Target: winged helix-turn-helix DNA-binding protein from Streptosporangiaceae

Target sequence: MTSDGDHPGRHSWTFLSNHAHVLACLDRDPDATMREVAAQVGITLRGVQAIVADLAREGYVHVERQGRRNHYTVLRDRPLRHPLERHASVGGLLGALRPEQAAHRADVG

Starting binder: SLSPQEALEEAGLAAIEALAKAGASEETIERAKKAIIKIMKELGFDVDEEAFTQTAYILLDADDEEEEEEEEEQ

The two are predicted to dock like this:
């Protein structure tokens, strides 16, 4: 009988903020609906809308509407916001979260 | 308290969302959005049209799904 050691359903913190989680969702699926993103991140619909509006206002996401559907583009070249993080880009962050490509991208910085 | 520009932007976004919930066409919603931006500019506000438009689109994405069902059953 094996155990995972932890039961992650009760853990209350993560290494990344919900802004980062939303960026990851939209980068993976640019046609996701706000309800789908809210379900994946585990927050309310209004919470996701507020986050995406923040990201769009700050130039991290571009929103285009076609008919009744939105298409979201994550602007991967933008630097992260915090002074400790500003030398990294959104694309660098999201690339580090991709298991198959993370080891290939060397940081020459 | 909100600045006059922030208050008008919030009211405009609420109106756009209400139009969508009332079943207005995408053409009507787009015309309303453009009219709101024009009014704000005529009042002298420095409107970030792209930011306003994107926020409106984000709010409209939620309204494509469903009606809330609050029913009283018997």
């Amino acid at each position: 009988m094996t155990s995972d050691g932890d039961h992650p359903g009760r853990h209350s913190w993560t290494f990344l903020s919900n802004h980062a989680h939303v960026l990851a969702c939209l980068d993976r699926d640019p046609d996701a609906t706000m309800r789908e993103v809210a379900a994946q991140v585990g927050i309310t619909l209004r919470g996701v809308q507020a986050i995406v509006a923040d990201l769009a206002r700050e130039g991290y996401v571009h929103v285009e509407r076609q008919g009744r559907r939105n298409h979201y583009t994550v602007l991967r070249d933008r630097p992260l916001r915090h002074p400790l993080e500003r030398h990294a880009s959104v694309g660098g962050l999201l690339g580090a979260l991709r298991p198959e490509q993370a080891a290939h991208r060397a940081d020459v910085g | 308290s909100l600045s006059p520009q922030e208050a008008l932007e919030e009211a405009g976004l609420a109106a756009i969302e209400a139009l969508a919930k009332a079943g207005a066409s995408e053409e009507t919603i787009e015309r309303a959005k453009k009219a709101i931006i024009k009014i704000m500019k005529e009042l002298g506000f420095d409107v970030d049209e792209e930011a306003f438009t994107q926020t409106a689109y984000i709010l409209l994405d939620a309204d494509d799904e469903e009606e809330e069902e609050e029913e009283e059953e018997q």

All structures and binding effects here were computed, and would need experiments to confirm them.

The first variant made three swaps in the starting binder, which served as the template: Glu17→Leu in helix 1, and Gln54→Tyr and Tyr57→Gln in helix 3. Glu17 had formed a salt bridge with target Arg46. Gln54 had touched target Ala56 and hydrogen-bonded to His62 and the Val63 backbone, while Tyr57 had lain against target Val63 and Arg65. The predicted effect on binding was strongly unfavorable. No reliable bound arrangement emerged, and this variant alone could not show which swap was responsible.

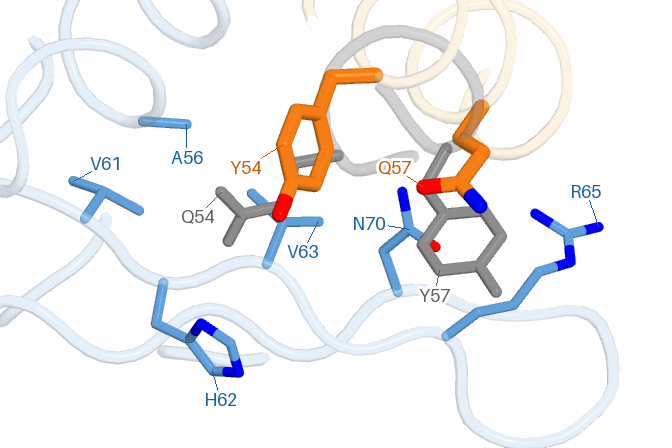
Gln54→Tyr and Tyr57→Gln, with old side chains gray, new ones orange, and target residues including Ala56, His62, Val63 and Arg65 blue. Each close-up shows one of several predicted models, with close polar atoms joined by dashes; the text follows the consensus of the predictions, so the two can differ.

Glu66→Asp shortened a helix 3 residue that had paired with target Arg35. With this swap, the binder was expected to bind much as before. Asp66 made no lasting contact, suggesting that the salt bridge was dispensable.

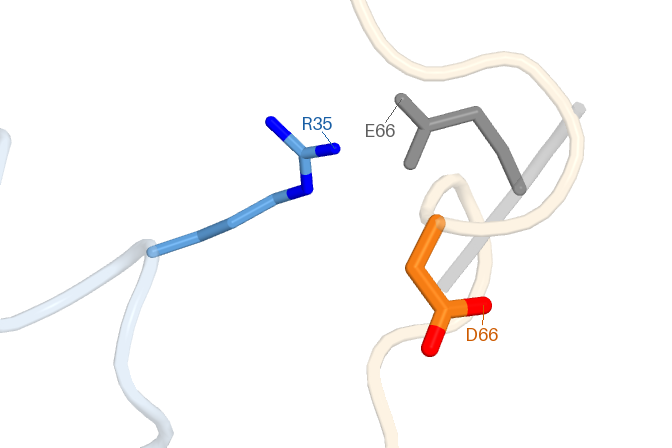
Glu66→Asp, shown with target Arg35.

Next came Tyr57→Gln alone. Besides resting on target Val63 and Arg65, the tyrosine had hydrogen-bonded through its backbone to target Asn70. The binder ended up far worse in predicted binding, and could not be placed with confidence. Glutamine has the same backbone groups, so the likely loss was the ring, a broad surface suited to valine and the hydrocarbon stretch of arginine.

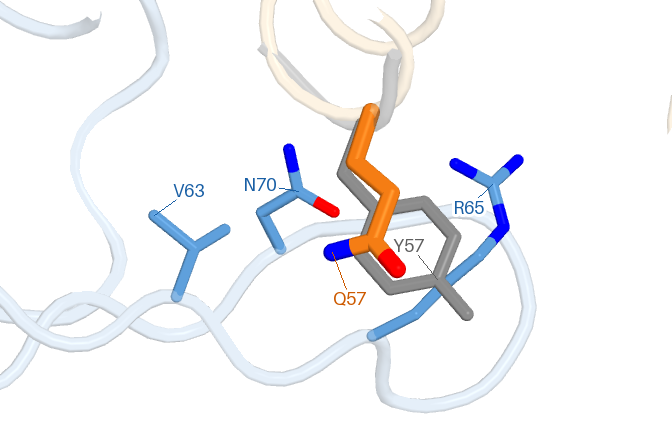
Tyr57→Gln beside target Val63, Arg65 and Asn70.

Another variant combined Glu17→Gln, Tyr57→Gln and Asp61→Ile. Along with the ring and the bridge to target Arg46, it altered a helix 3 aspartate that had touched target Met34 and Asn70 and hydrogen-bonded to the Met34 backbone and Tyr72. The computed effect was a large loss of binding, with no dependable pose. Isoleucine's side chain cannot make those hydrogen bonds, but Tyr57→Gln was damaging enough alone to hide any further cost.

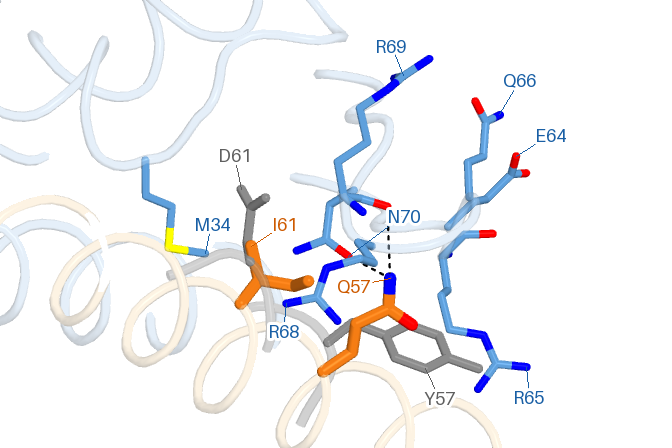
Asp61→Ile and Tyr57→Gln, with target residues including Met34, Arg65 and Asn70.

Asp64→Asn removed a helix 3 charge that had paired with target Arg68. Taking on this swap left predicted binding about level. Asn64 hydrogen-bonded to the backbone of that arginine, perhaps making up for the salt bridge.

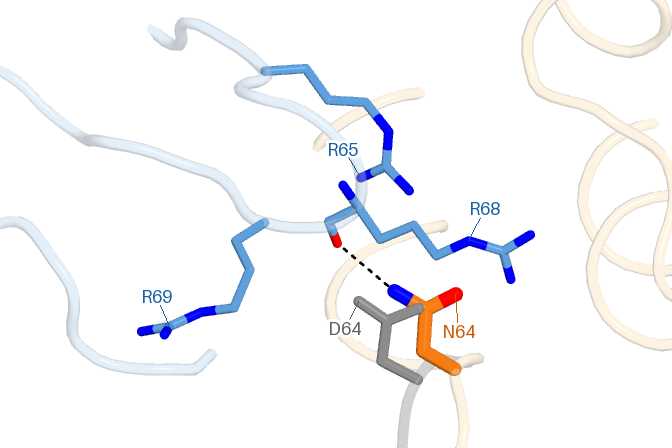
Asp64→Asn with target Arg65, Arg68 and Arg69.

Glu17→Tyr put an aromatic ring in place of the partner of target Arg46. In the model, the binder bound about as well as before. Tyr17 found no steady partner, and binder Asp64 lost its bridge to target Arg68, so neither charge pair seemed essential.

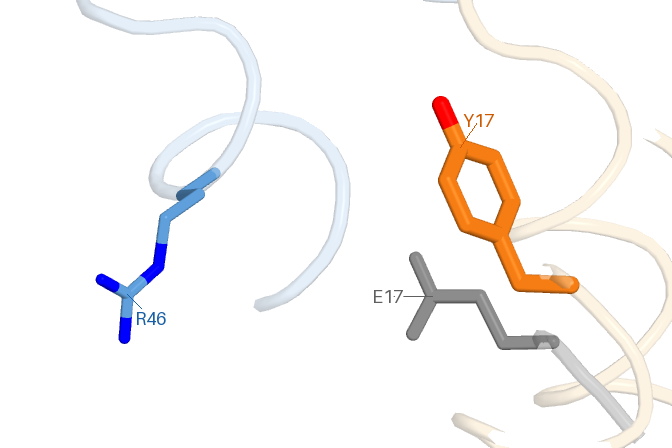
Glu17→Tyr, shown with target Arg46.

Tyr57→Gln was then joined by Leu60→Glu and Ala62→Phe, all in helix 3. Tyr57 and Leu60 had both leaned on target Arg65, and Ala62 on target Leu45. The prediction was heavily unfavorable, and gave no trustworthy complex. Losing the ring at binder position 57 could account for that, leaving the other swaps unjudged.

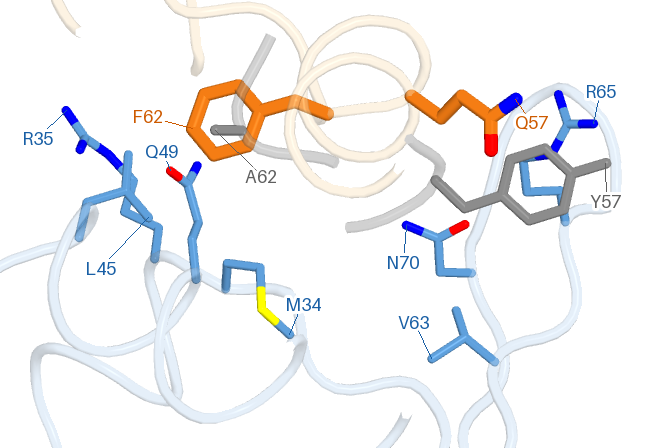
Tyr57→Gln and Ala62→Phe, with target residues including Leu45, Gln49, Val63 and Arg65.

Glu17→Asn, Glu26→Arg and Asp64→Glu changed one acid in each helix. Glu17 had paired with target Arg46 and Asp64 with target Arg68, while Glu26 had sat against the target's Gly67–Arg68 loop and bridged to Arg65 and Arg68. Adopting all three brought a predicted loss of binding. Asn17 had no stable contact, Arg26 only grazed the loop, Glu64 paired with target Arg65, and binder Asp61 stopped packing against target Met34. Placing a positive charge near two arginines was a plausible cause, though it was never tested alone.

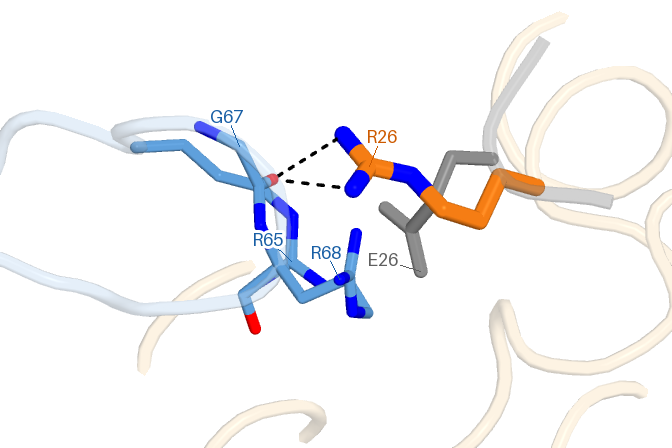
Glu26→Arg beside target Arg65, Gly67 and Arg68.

Leu59→Tyr enlarged a helix 3 residue that had just brushed target Gln49. The binder came out with similar predicted binding, so the starting sequence remained the template. Tyr59 settled against that glutamine, but binder Glu26 and Asp64 both lost their bridges to target Arg68, possibly cancelling any benefit.

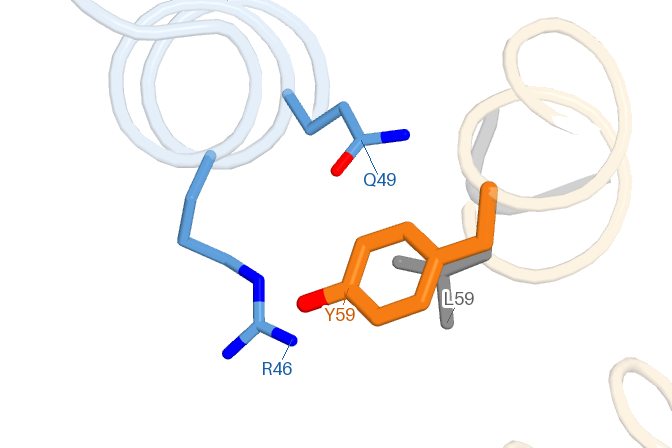
Leu59→Tyr with target Arg46 and Gln49.

Glu26→Tyr, Ile58→Trp and Glu66→Ser came together. Glu26 had paired with target Arg65 and Arg68, and Glu66 with target Arg35. Ile58, in helix 3, had nestled among target Met34, Gln49, Val52, Ala53 and Val63. The predicted effect was severely unfavorable, with no convincing bound structure. Tryptophan may have been too bulky for that largely nonpolar pocket, although removing two acids could also have contributed.

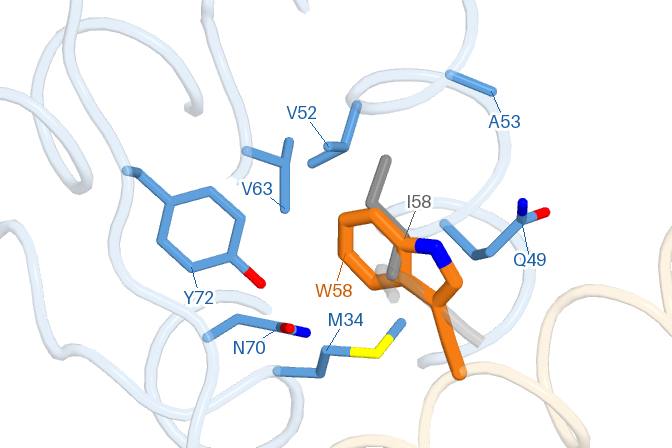
Ile58→Trp among target residues including Met34, Gln49, Val52, Ala53 and Val63.

Ala62→Tyr replaced the small side chain that had rested on target Leu45. The result was a computed improvement in binding, and this variant became the template. Tyr62 only skimmed target Leu45 and Gln49, while binder Asp61 gained packing against target Thr33 and lost it against Asn70. These contacts did not clearly explain the gain.

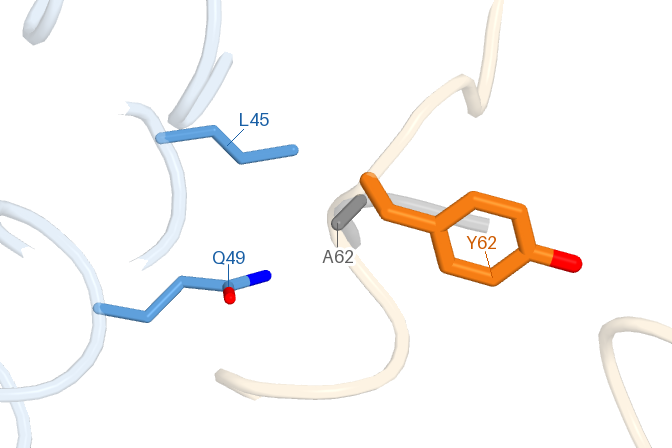
Ala62→Tyr beside target Leu45 and Gln49.

Helix 3 of the new template then received Ala56→Val, Tyr62→Asp and Glu66→Asp. Binder Ala56 and Glu66 had held no lasting contacts there, and Tyr62 had lightly touched target Leu45 and Gln49. The binder ended up binding worse in the model. Val56 and Asp66 found no partners either, while Asp62 grazed target Arg35, Leu45 and Gln49. That glutamine lost its hydrogen bond to the backbone of binder Ile58 and its packing with binder Leu59. Trading the ring for a small acid may have loosened this region, but the swap was not isolated.

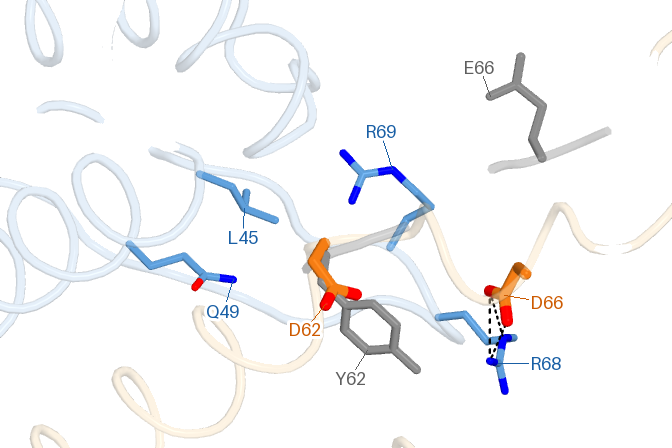
Tyr62→Asp and Glu66→Asp, with target Leu45, Gln49, Arg68 and Arg69.

Ala51→Leu, Thr55→Leu and Tyr57→Phe made helix 3 more hydrophobic. Ala51 had lacked a stable contact, Thr55 had brushed target Ala53, and Tyr57 had rested on target Arg65 with its backbone bonded to Asn70. The predicted effect on binding was favorable, and all three joined Tyr62 in the template. Leu51 lay against target Ala56 and Arg57, and Leu55 against target Ala53 and Arg57. Phe57 covered target Val63, Glu64 and Arg65 and kept the backbone bond, suggesting that the hydroxyl was unnecessary. Broader nonpolar contact probably helped, since leucines can reach across the small alanines of the target helix, but no single swap could be credited.

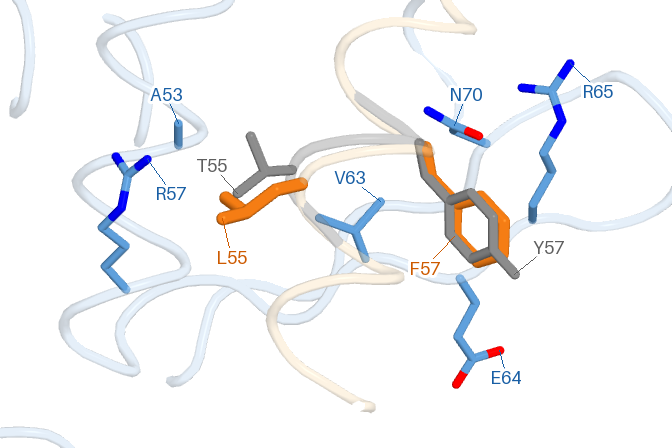
Tyr57→Phe and Thr55→Leu, with target residues including Ala53, Arg57, Val63 and Arg65.

Glu65→Ser removed a helix 3 acid that had lain against target Arg35 and formed a salt bridge with it. Making this swap left expected binding essentially unchanged, and the template stayed. Ser65 made no persistent contact, so this charge pair apparently added little.

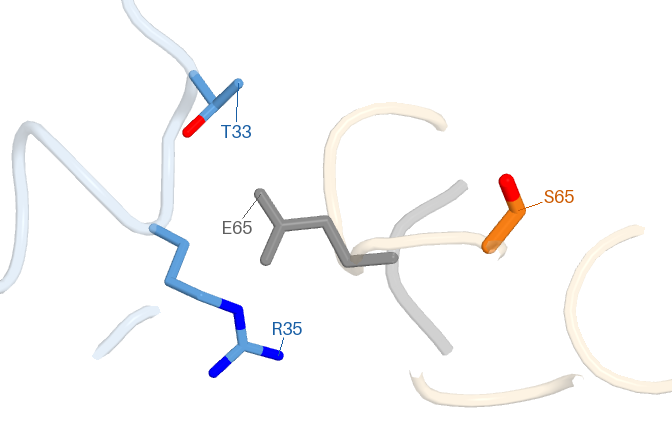
Glu65→Ser with target Thr33 and Arg35.

Leu51→Trp enlarged the residue that had spanned target Ala56 and Arg57. The binder came out far worse in predicted binding. Trp51 kept only the contact with target Arg57, and binder Leu55 lost its own packing on that arginine. The rigid double ring likely disrupted a fit that the two leucines had shared.

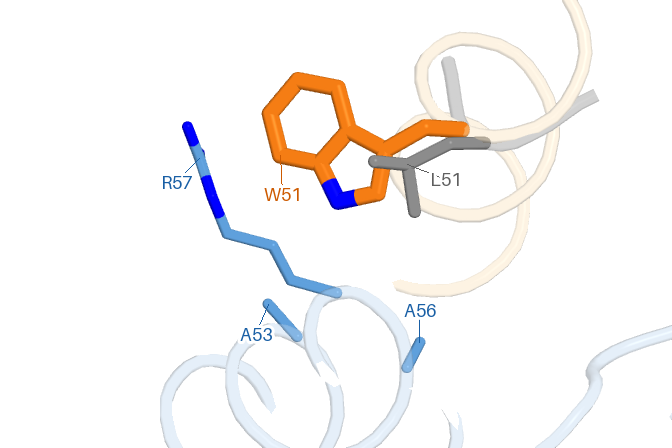
Leu51→Trp beside target Ala53, Ala56 and Arg57.

Leu55→Asp, Ile58→Thr and Glu65→Asp also fell in helix 3. Leu55 had touched target Ala53 and Arg57, Ile58 had sat among target Gln49, Val52, Ala53 and Val63, and Glu65 had paired with target Arg35. The computed effect was strongly unfavorable, and the binder's position became uncertain. Putting polar groups on a nonpolar surface was the probable cause, though the three effects could not be separated.

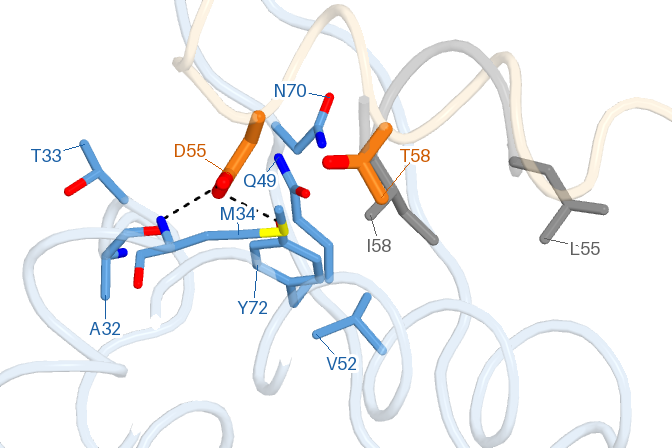
Ile58→Thr and Leu55→Asp, with target residues including Met34, Gln49 and Val52.

The best design overall carried Ala51→Leu, Thr55→Leu, Tyr57→Phe and Ala62→Tyr. It was predicted to bind far better than the starting binder, with a confidently modelled interface.

Final binder: SLSPQEALEEAGLAAIEALAKAGASEETIERAKKAIIKIMKELGFDVDEELFTQLAFILLDYDDEEEEEEEEEQ

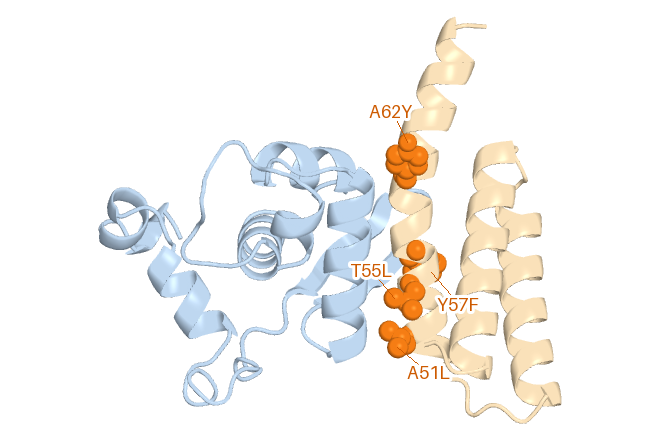
The final complex, with the target pale blue, the binder pale orange, and side chains that differ from the start as orange spheres.

For this target, the predictions favored an interface carried by binder helix 3. They pointed to an aromatic ring at position 57 against target Val63 and Arg65, isoleucine at 58 in the pocket around target Val52, and leucine-sized side chains at 51 and 55 along the target helix. Tyrosine beat alanine at binder position 62, for unclear reasons. Binder Gln54 and Asp61 supplied hydrogen bonds, though neither was changed alone. Acids suited the surrounding target arginines, but those at binder positions 17, 64, 65 and 66 were individually replaceable. The clearest things to avoid were glutamine at 57 and tryptophan at 51. Combined swaps also argued, less firmly, against arginine at 26, aspartate at 55 or 62, and a bulky or polar residue at 58.